# Shaping a minibinder against ribosomal protein bS6

The target is bS6, a protein of the small subunit of the bacterial ribosome. Its binding site is a face of β-sheet, where hydrophobic side chains are bordered by charged residues and a loop.

Target sequence: MEKVMNSYESLFIVDLSNGEDAAKETVTKFTTLIAENGEIIDVADWGKRHLAYPINDMNEGYYTVVTFKAPADFIAELDRLFNIDEAIMRKLVIRLEHEPTAKPAVAEPIAEAAEETAEAPVAAEAAADAE

The starting binder, a helical protein of 63 residues: QYPEGLSPEELREMFAENRDIIAALFERYGLPFDPNDPERDARTLQRYVPDALRRLAEMFRRR

The predicted pose of the binder on its target:
């Protein structure tokens, strides 16, 4: 019986307080972890980037995006390890519905109509019921 | 209707707390991003990368 492997993408920002070499070591820690529990498809090293707001008085963070396949139960462990590593400033792990690049779902006029409809009808009815 | 059951204030807080990684996500997927309109951005995520919104909301609720 084959183990079910899902496609994931993890974006995370590593603290630069201890320098770029330490940040890369953290990235290697997590890419090694992912490789041990699944299959890495791509590692996009975005490197040092400016933060919109300072985190712990830092204006920069080290950005990495890892695309990989792994069993679903590994994702909880990855999340746990991200949470306990003090060098991880921010993280996000998402499940991909497909392995290739994300495809725009709609480029049709219906998308514009759906957005407008969702705003107008719900707001009017909800406000009336709330009061 | 707000995605994932978040109030408008909760949605704004979630997006503000994660602005840097959300901006990176939008850049990666080539999606239009307006950091001053998180309700619009949430609808964009729900449409094109629905698991991202679900994951962000889940992490926010556990805080």

All structures and outcomes described here are computational predictions, and none has been checked by experiment.

The binder's first helix crosses target L11, I13 and W46, while its third helix meets the target strand around L92 and I94. Each round changes the reference, meaning the best design so far.

## The first helix and the sheet face

Round 1 introduces P3Y/D20P/L25V. Binder P3 lies in a loop without a lasting target contact. In the first helix, D20 rests against target L51 and A52 and hydrogen-bonds to the latter's backbone, while L25 touches target L11.

The result is a predicted gain, and this design becomes the reference. P20 gives up the hydrogen bond but meets target L51, Y53 and I55. V25 still touches L11, and Y3 stays free. A nonpolar ring may suit this largely hydrophobic target loop better than a carboxylate, although no change is tested alone.

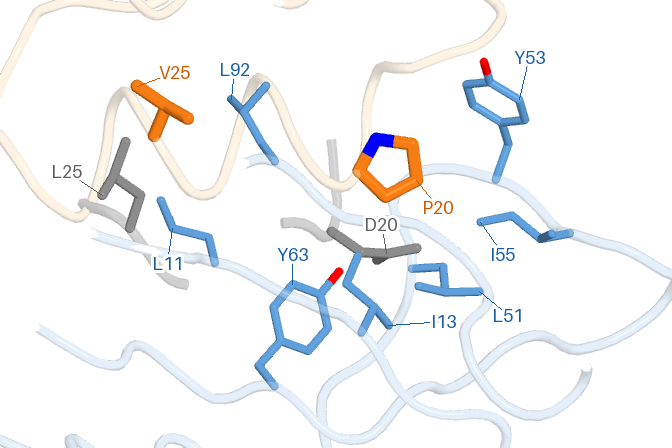
D20P and L25V near target L11, L51, Y53 and I55, with old side chains in gray, new ones in orange and target residues in blue. These views use one predicted model apiece and draw its polar contacts as dashes; the description keeps to bonds found in a majority of the models.

Round 2 tries R19K/A24I/M59E. Binder R19 lies against target A52 and Y53, A24 sits on target W46 and Y63, and M59, in the third helix, grazes target K91 and L92.

The variant ranks far lower and its pose shifts. K19 retains only Y53, and I24 additionally reaches target L11 and I13. E59 forms a salt bridge with K91 but approaches the target's negative D79. Crowding at position 24 or charge repulsion could outweigh the added contacts.

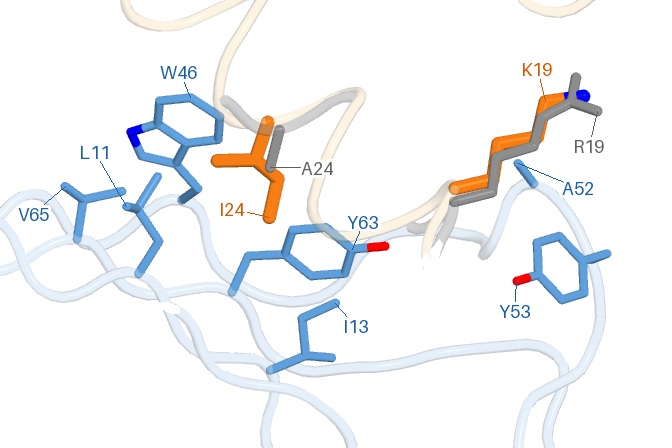
A24I and R19K with target W46, A52, Y53 and Y63.

In round 3, A23E/Y29R alters an alanine with no steady partner and a tyrosine that hydrogen-bonds to target E9. The ranking is essentially unchanged, so the reference stays. R29 forms a salt bridge with E9, and E23 brushes target A52. The binder shifts, separating R19 from target Y53 and P20 from target I55. One polar link to E9 may simply substitute for another.

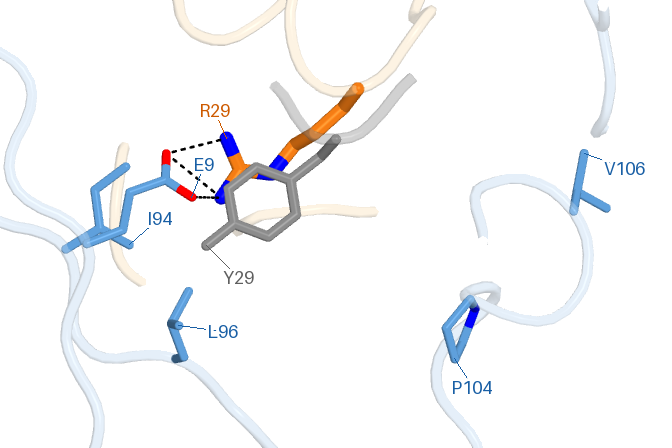
Y29R beside target E9, I94 and L96.

Round 4 combines V25A/P32F, shortening the valine on target L11 and replacing a loop proline that has no stable contact. A large predicted loss follows, and the binder can no longer be placed reliably. Alanine may cover L11 too poorly, or the loop may depend on proline's rigidity.

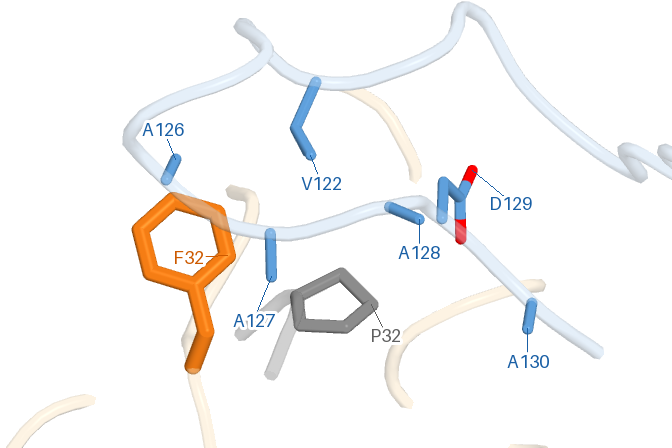
P32F, with the variant laid onto the reference pose, near target V122, A126 and A127.

Round 5, Y29I/M59W, replaces the hydrogen-bond partner of target E9 and the methionine that skims target K91 and L92. This is a much poorer predicted binder, with no dependable pose. Isoleucine's side chain cannot hydrogen-bond to E9, a plausible cost, but the bulky tryptophan may also contribute.

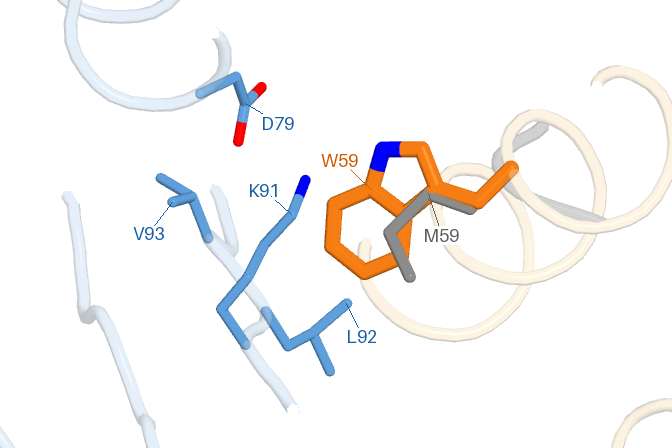
M59W, superimposed on the reference pose, with target D79, K91 and L92.

## The strand edge and the binder's loops

Round 6 makes L31M/P32A/R55T. In the binder loop, L31 lightly touches target V106 and P32 has no partner. R55, in the third helix, lies against target V93 and hydrogen-bonds to its backbone.

Together the changes are expected to hurt. T55 contacts target L92 without making that bond, and neither loop residue engages the target. Threonine is probably too short to reach the backbone as arginine does.

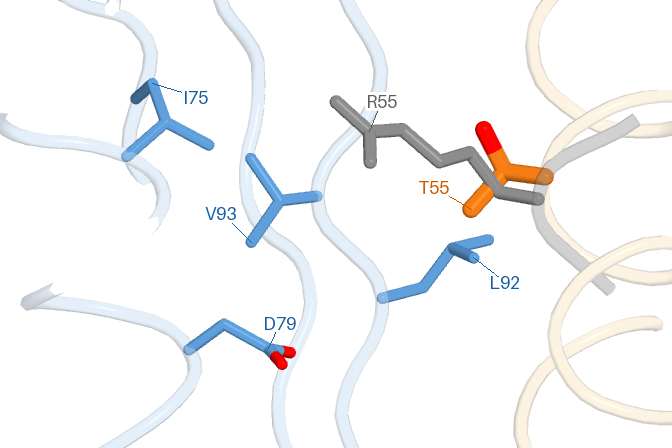
R55T near target D79, L92 and V93.

Round 7 tests E17N/Y48A/R55H. Binder E17 makes backbone hydrogen bonds to target Y53 and R90, Y48 in the second helix grazes target V106, and R55 holds target V93.

The design ranks lower, in a shifted pose. N17 keeps only the R90 bond, and A48 just reaches target T101. H55 preserves the V93 backbone bond, adds one to target D79 and touches target L92. Since histidine remains well connected, the cost may lie in the lost Y53 bond or the removed tyrosine ring.

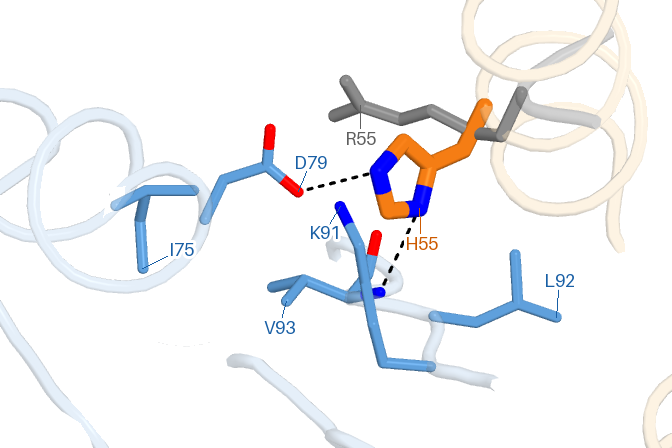
R55H among target D79, K91, L92 and V93.

With E17K/G30L, round 8 reverses the charge of the residue bonded to target Y53 and R90 and replaces the glycine just after the first helix. The predicted loss is large, and the binder's placement becomes uncertain. Lysine could be repelled by R90, while leucine could disfavor a turn that glycine adopts easily.

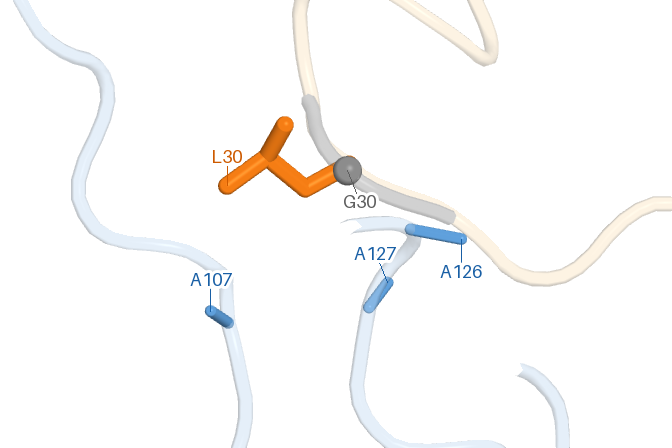
G30L, overlaid on the reference pose, near target A107, A126 and A127.

Round 9 applies R43K/A52Q/L56F. Binder R43, in the second helix, has no regular contact, whereas binder A52 and L56 in the third rest on target I94 and L92, respectively. This variant ranks far lower and yields no trustworthy pose. The larger side chains may prevent the third helix from lying close to the strand.

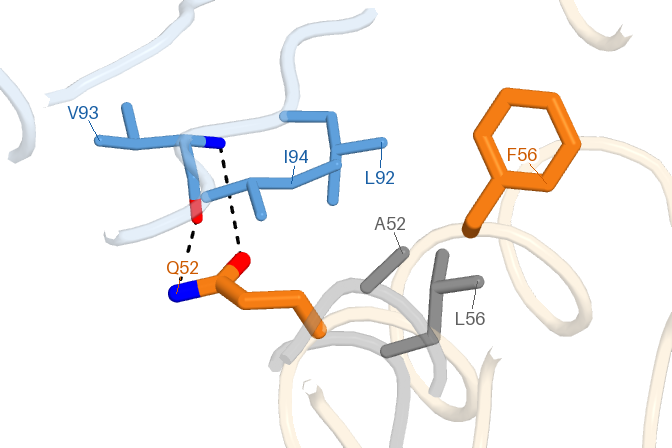
Binder changes A52Q and L56F opposite target L92, V93 and I94.

## The rim and center of the first-helix contact

Round 10 brings in N18Q/A23E. Binder N18 makes only glancing contact with target Y53 and R90, and A23 has no steady partner.

The pair ranks higher and is carried forward as the new reference. Q18 keeps the same light contacts, and E23 brushes target A52. As in round 3, which shares A23E, the pose shifts, with R19 leaving target Y53 and P20 leaving target I55. These contacts do not explain the gain. Glutamine favors helices more than asparagine does and might steady this one, but its effect is not isolated.

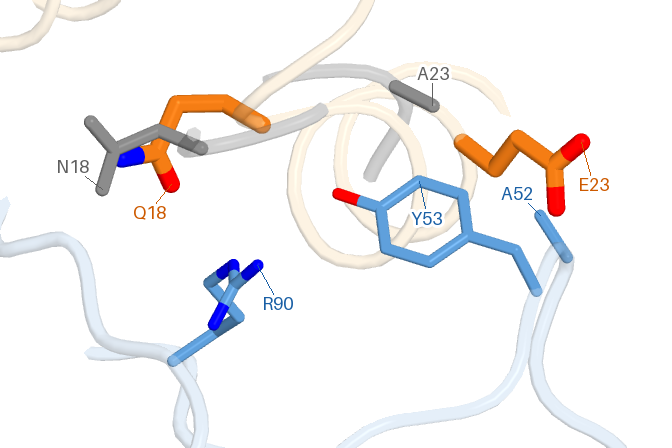
N18Q and A23E beside target A52, Y53 and R90.

Round 11, E17L/A24R, changes the glutamate bonded to target Y53 and R90 and the alanine on target W46 and Y63. It is expected to hurt considerably, and no reliable pose emerges. Arginine may be too large for the space against the aromatic rings, as isoleucine may be in round 2, though E17L could share the responsibility.

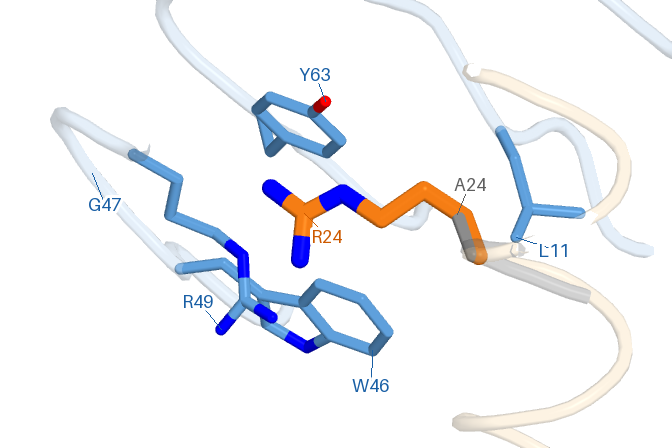
A24R, laid onto the reference pose, with target W46, R49 and Y63.

In round 12, Q1M/R28I replaces the free N-terminal residue and an arginine that lies across target W46 and V65, forms a salt bridge with E9 and hydrogen-bonds to T67.

The outcome is a large predicted loss. I28 keeps the nonpolar contacts but neither polar one, and M1 remains free. Binder V25 also leaves target L11 and I94, and R55 loses its backbone bond, although R19 and A24 gain contacts. Arginine probably fits because its stem covers a hydrophobic surface while its tip reaches polar partners.

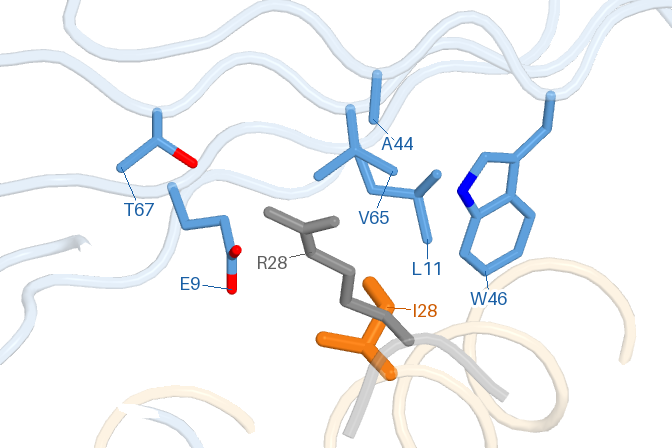
R28I with target E9, W46, V65 and T67.

Round 13 examines Y3R/Y29D/Q46N. Of these binder residues only Y29 engages the target, bonding to E9 and, in this reference, touching P104. The variant falls far down the ranking, with its pose unresolved. Placing a carboxylate beside the negative E9 is the likeliest cause.

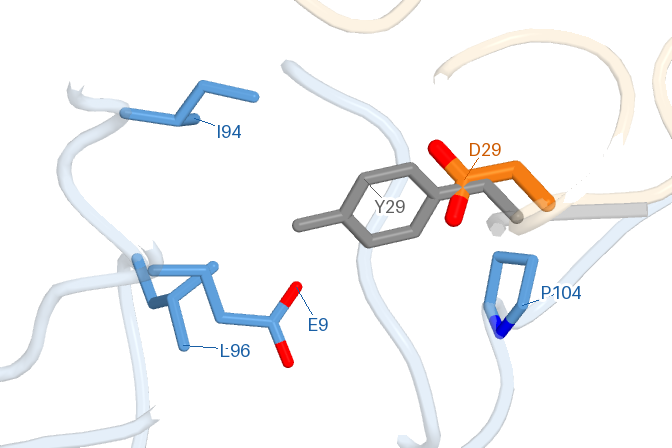
Y29D, superimposed on the reference pose, near target E9, I94 and P104.

## The surface around target I94 and its flanks

Round 14 introduces R19I/V49W. Binder R19 touches target A52, and V49, in the loop before the third helix, sits on target I94.

The result is a far poorer predicted binder. I19 meets target Y53 and W49 still touches I94, but the pose shifts. Although binder L31 gains target I110, hydrogen bonds from binder R28, D51 and R55 to target T67, R95 and V93 disappear. Tryptophan may act as a wedge that displaces its neighbors.

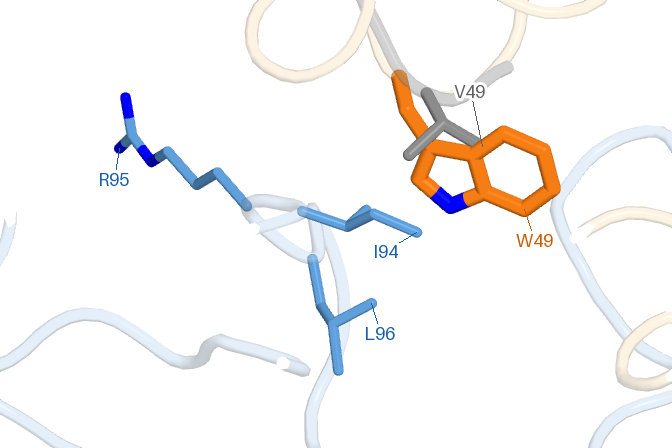
V49W near target I94, R95 and L96, with the reference binder laid onto the new pose.

Round 15 changes consecutive first-helix residues through E23K/A24G/V25A. E23 grazes target A52, A24 lies on target W46 and Y63, and V25 covers target L11 and I94. The design ranks much lower and cannot be positioned with confidence. Smaller side chains presumably bury less of the sheet, and glycine may loosen the helix. Both variants containing V25A fare badly, but neither separates it from other changes.

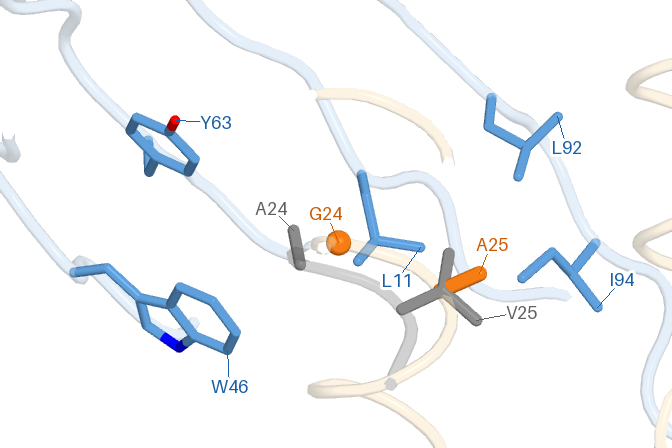
V25A and A24G, overlaid on the reference pose, with target L11, W46, Y63 and I94.

Round 16 tries D51M/M59W in the third helix. Binder D51 lies against target R95 and hydrogen-bonds to its backbone, while M59 skims target K91 and L92. This gives a predicted loss. M51 only grazes target I94 and R95, W59 finds no lasting partner, and binder V25 loses I94. The likely cost is the backbone bond, for which methionine is poorly equipped.

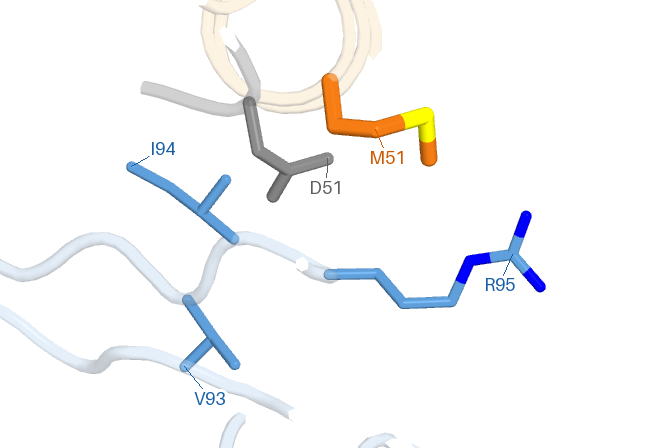
D51M beside target V93, I94 and R95.

Round 17 preserves every charge with E17D/R28K/R47K. Binder E17 bonds to target Y53 and R90, R28 engages target E9, W46, V65 and T67, and R47 in the second helix touches target P109.

The variant ranks lower, and its pose moves. D17 keeps its bonds and adds a salt bridge with R90. K28 retains all its partners except T67, K47 loses P109, and binder V25 leaves target I94. Charge alone therefore seems insufficient, perhaps because lysine lacks arginine's reach and broad hydrogen-bonding tip.

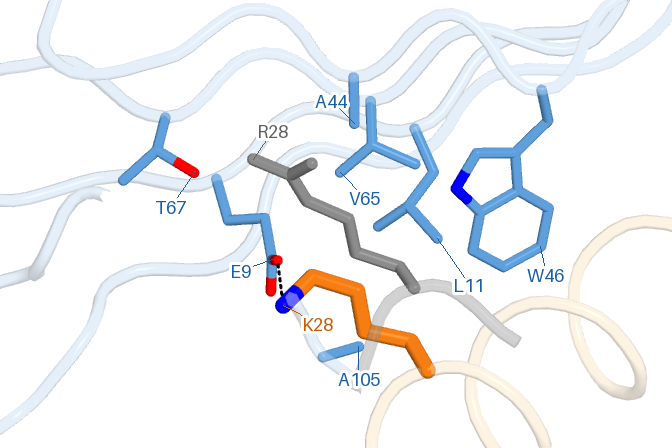
R28K among target E9, W46, V65 and T67.

Round 18 makes R47Y/A52L, replacing the arginine on target P109 and the binder alanine on target I94. The changes are expected to hurt greatly, and they leave no credible pose. As in round 9, enlarging binder position 52 may push the third helix off the strand, although R47Y could also matter.

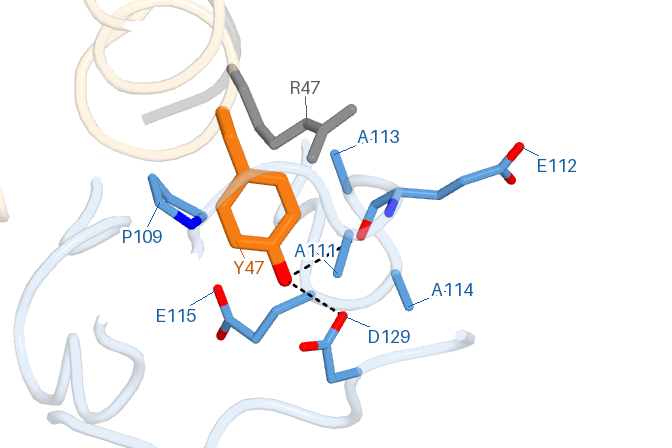
R47Y, laid onto the reference pose, near target P109, A111 and E112.

## The interface as a whole

The best design is the reference from round 10, carrying P3Y/N18Q/D20P/A23E/L25V. It ranks far above the start, and its interface is predicted with confidence.

Final sequence: QYYEGLSPEELREMFAEQRPIIEAVFERYGLPFDPNDPERDARTLQRYVPDALRRLAEMFRRR

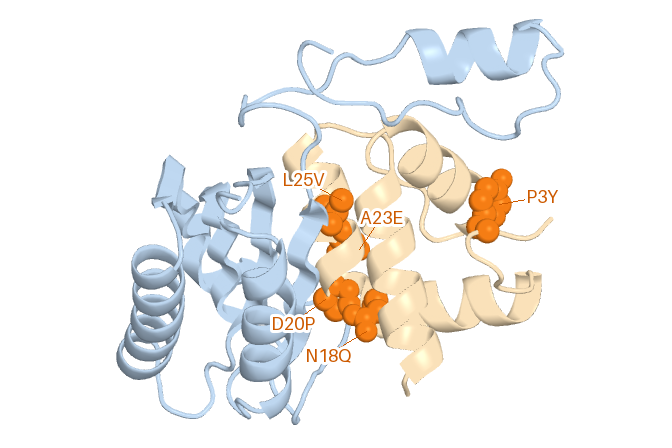
The final complex, with the target in pale blue, the binder in pale orange and side chains that differ from the start as orange spheres.

Because every round combines changes, preferences at single positions remain inferences. The predictions favor a first helix with compact nonpolar side chains: P20 against target Y53, I21 on target L11 and I13, A24 against target W46 and Y63, and V25 on target L11 and I94. Polar residues frame this patch. Binder E17 makes backbone bonds to target Y53 and R90, E27 pairs with target R49, R28 reaches target E9 and T67, and position 29 offers E9 a hydrogen-bond donor.

Along the target's strand edge, the predictions favor small binder residues, V49 and A52, over I94, and L56 against L92. Binder D51 and R55 supply hydrogen bonds to the backbone of target R95 and V93, while binder R47 and Y48 rest on target P109.

The predictions disfavor designs that add bulk at binder positions 24, 49 or 52, trim position 25 to alanine, replace R28, remove the bonds to the target backbone, or bring like charges toward target E9, D79 or R90.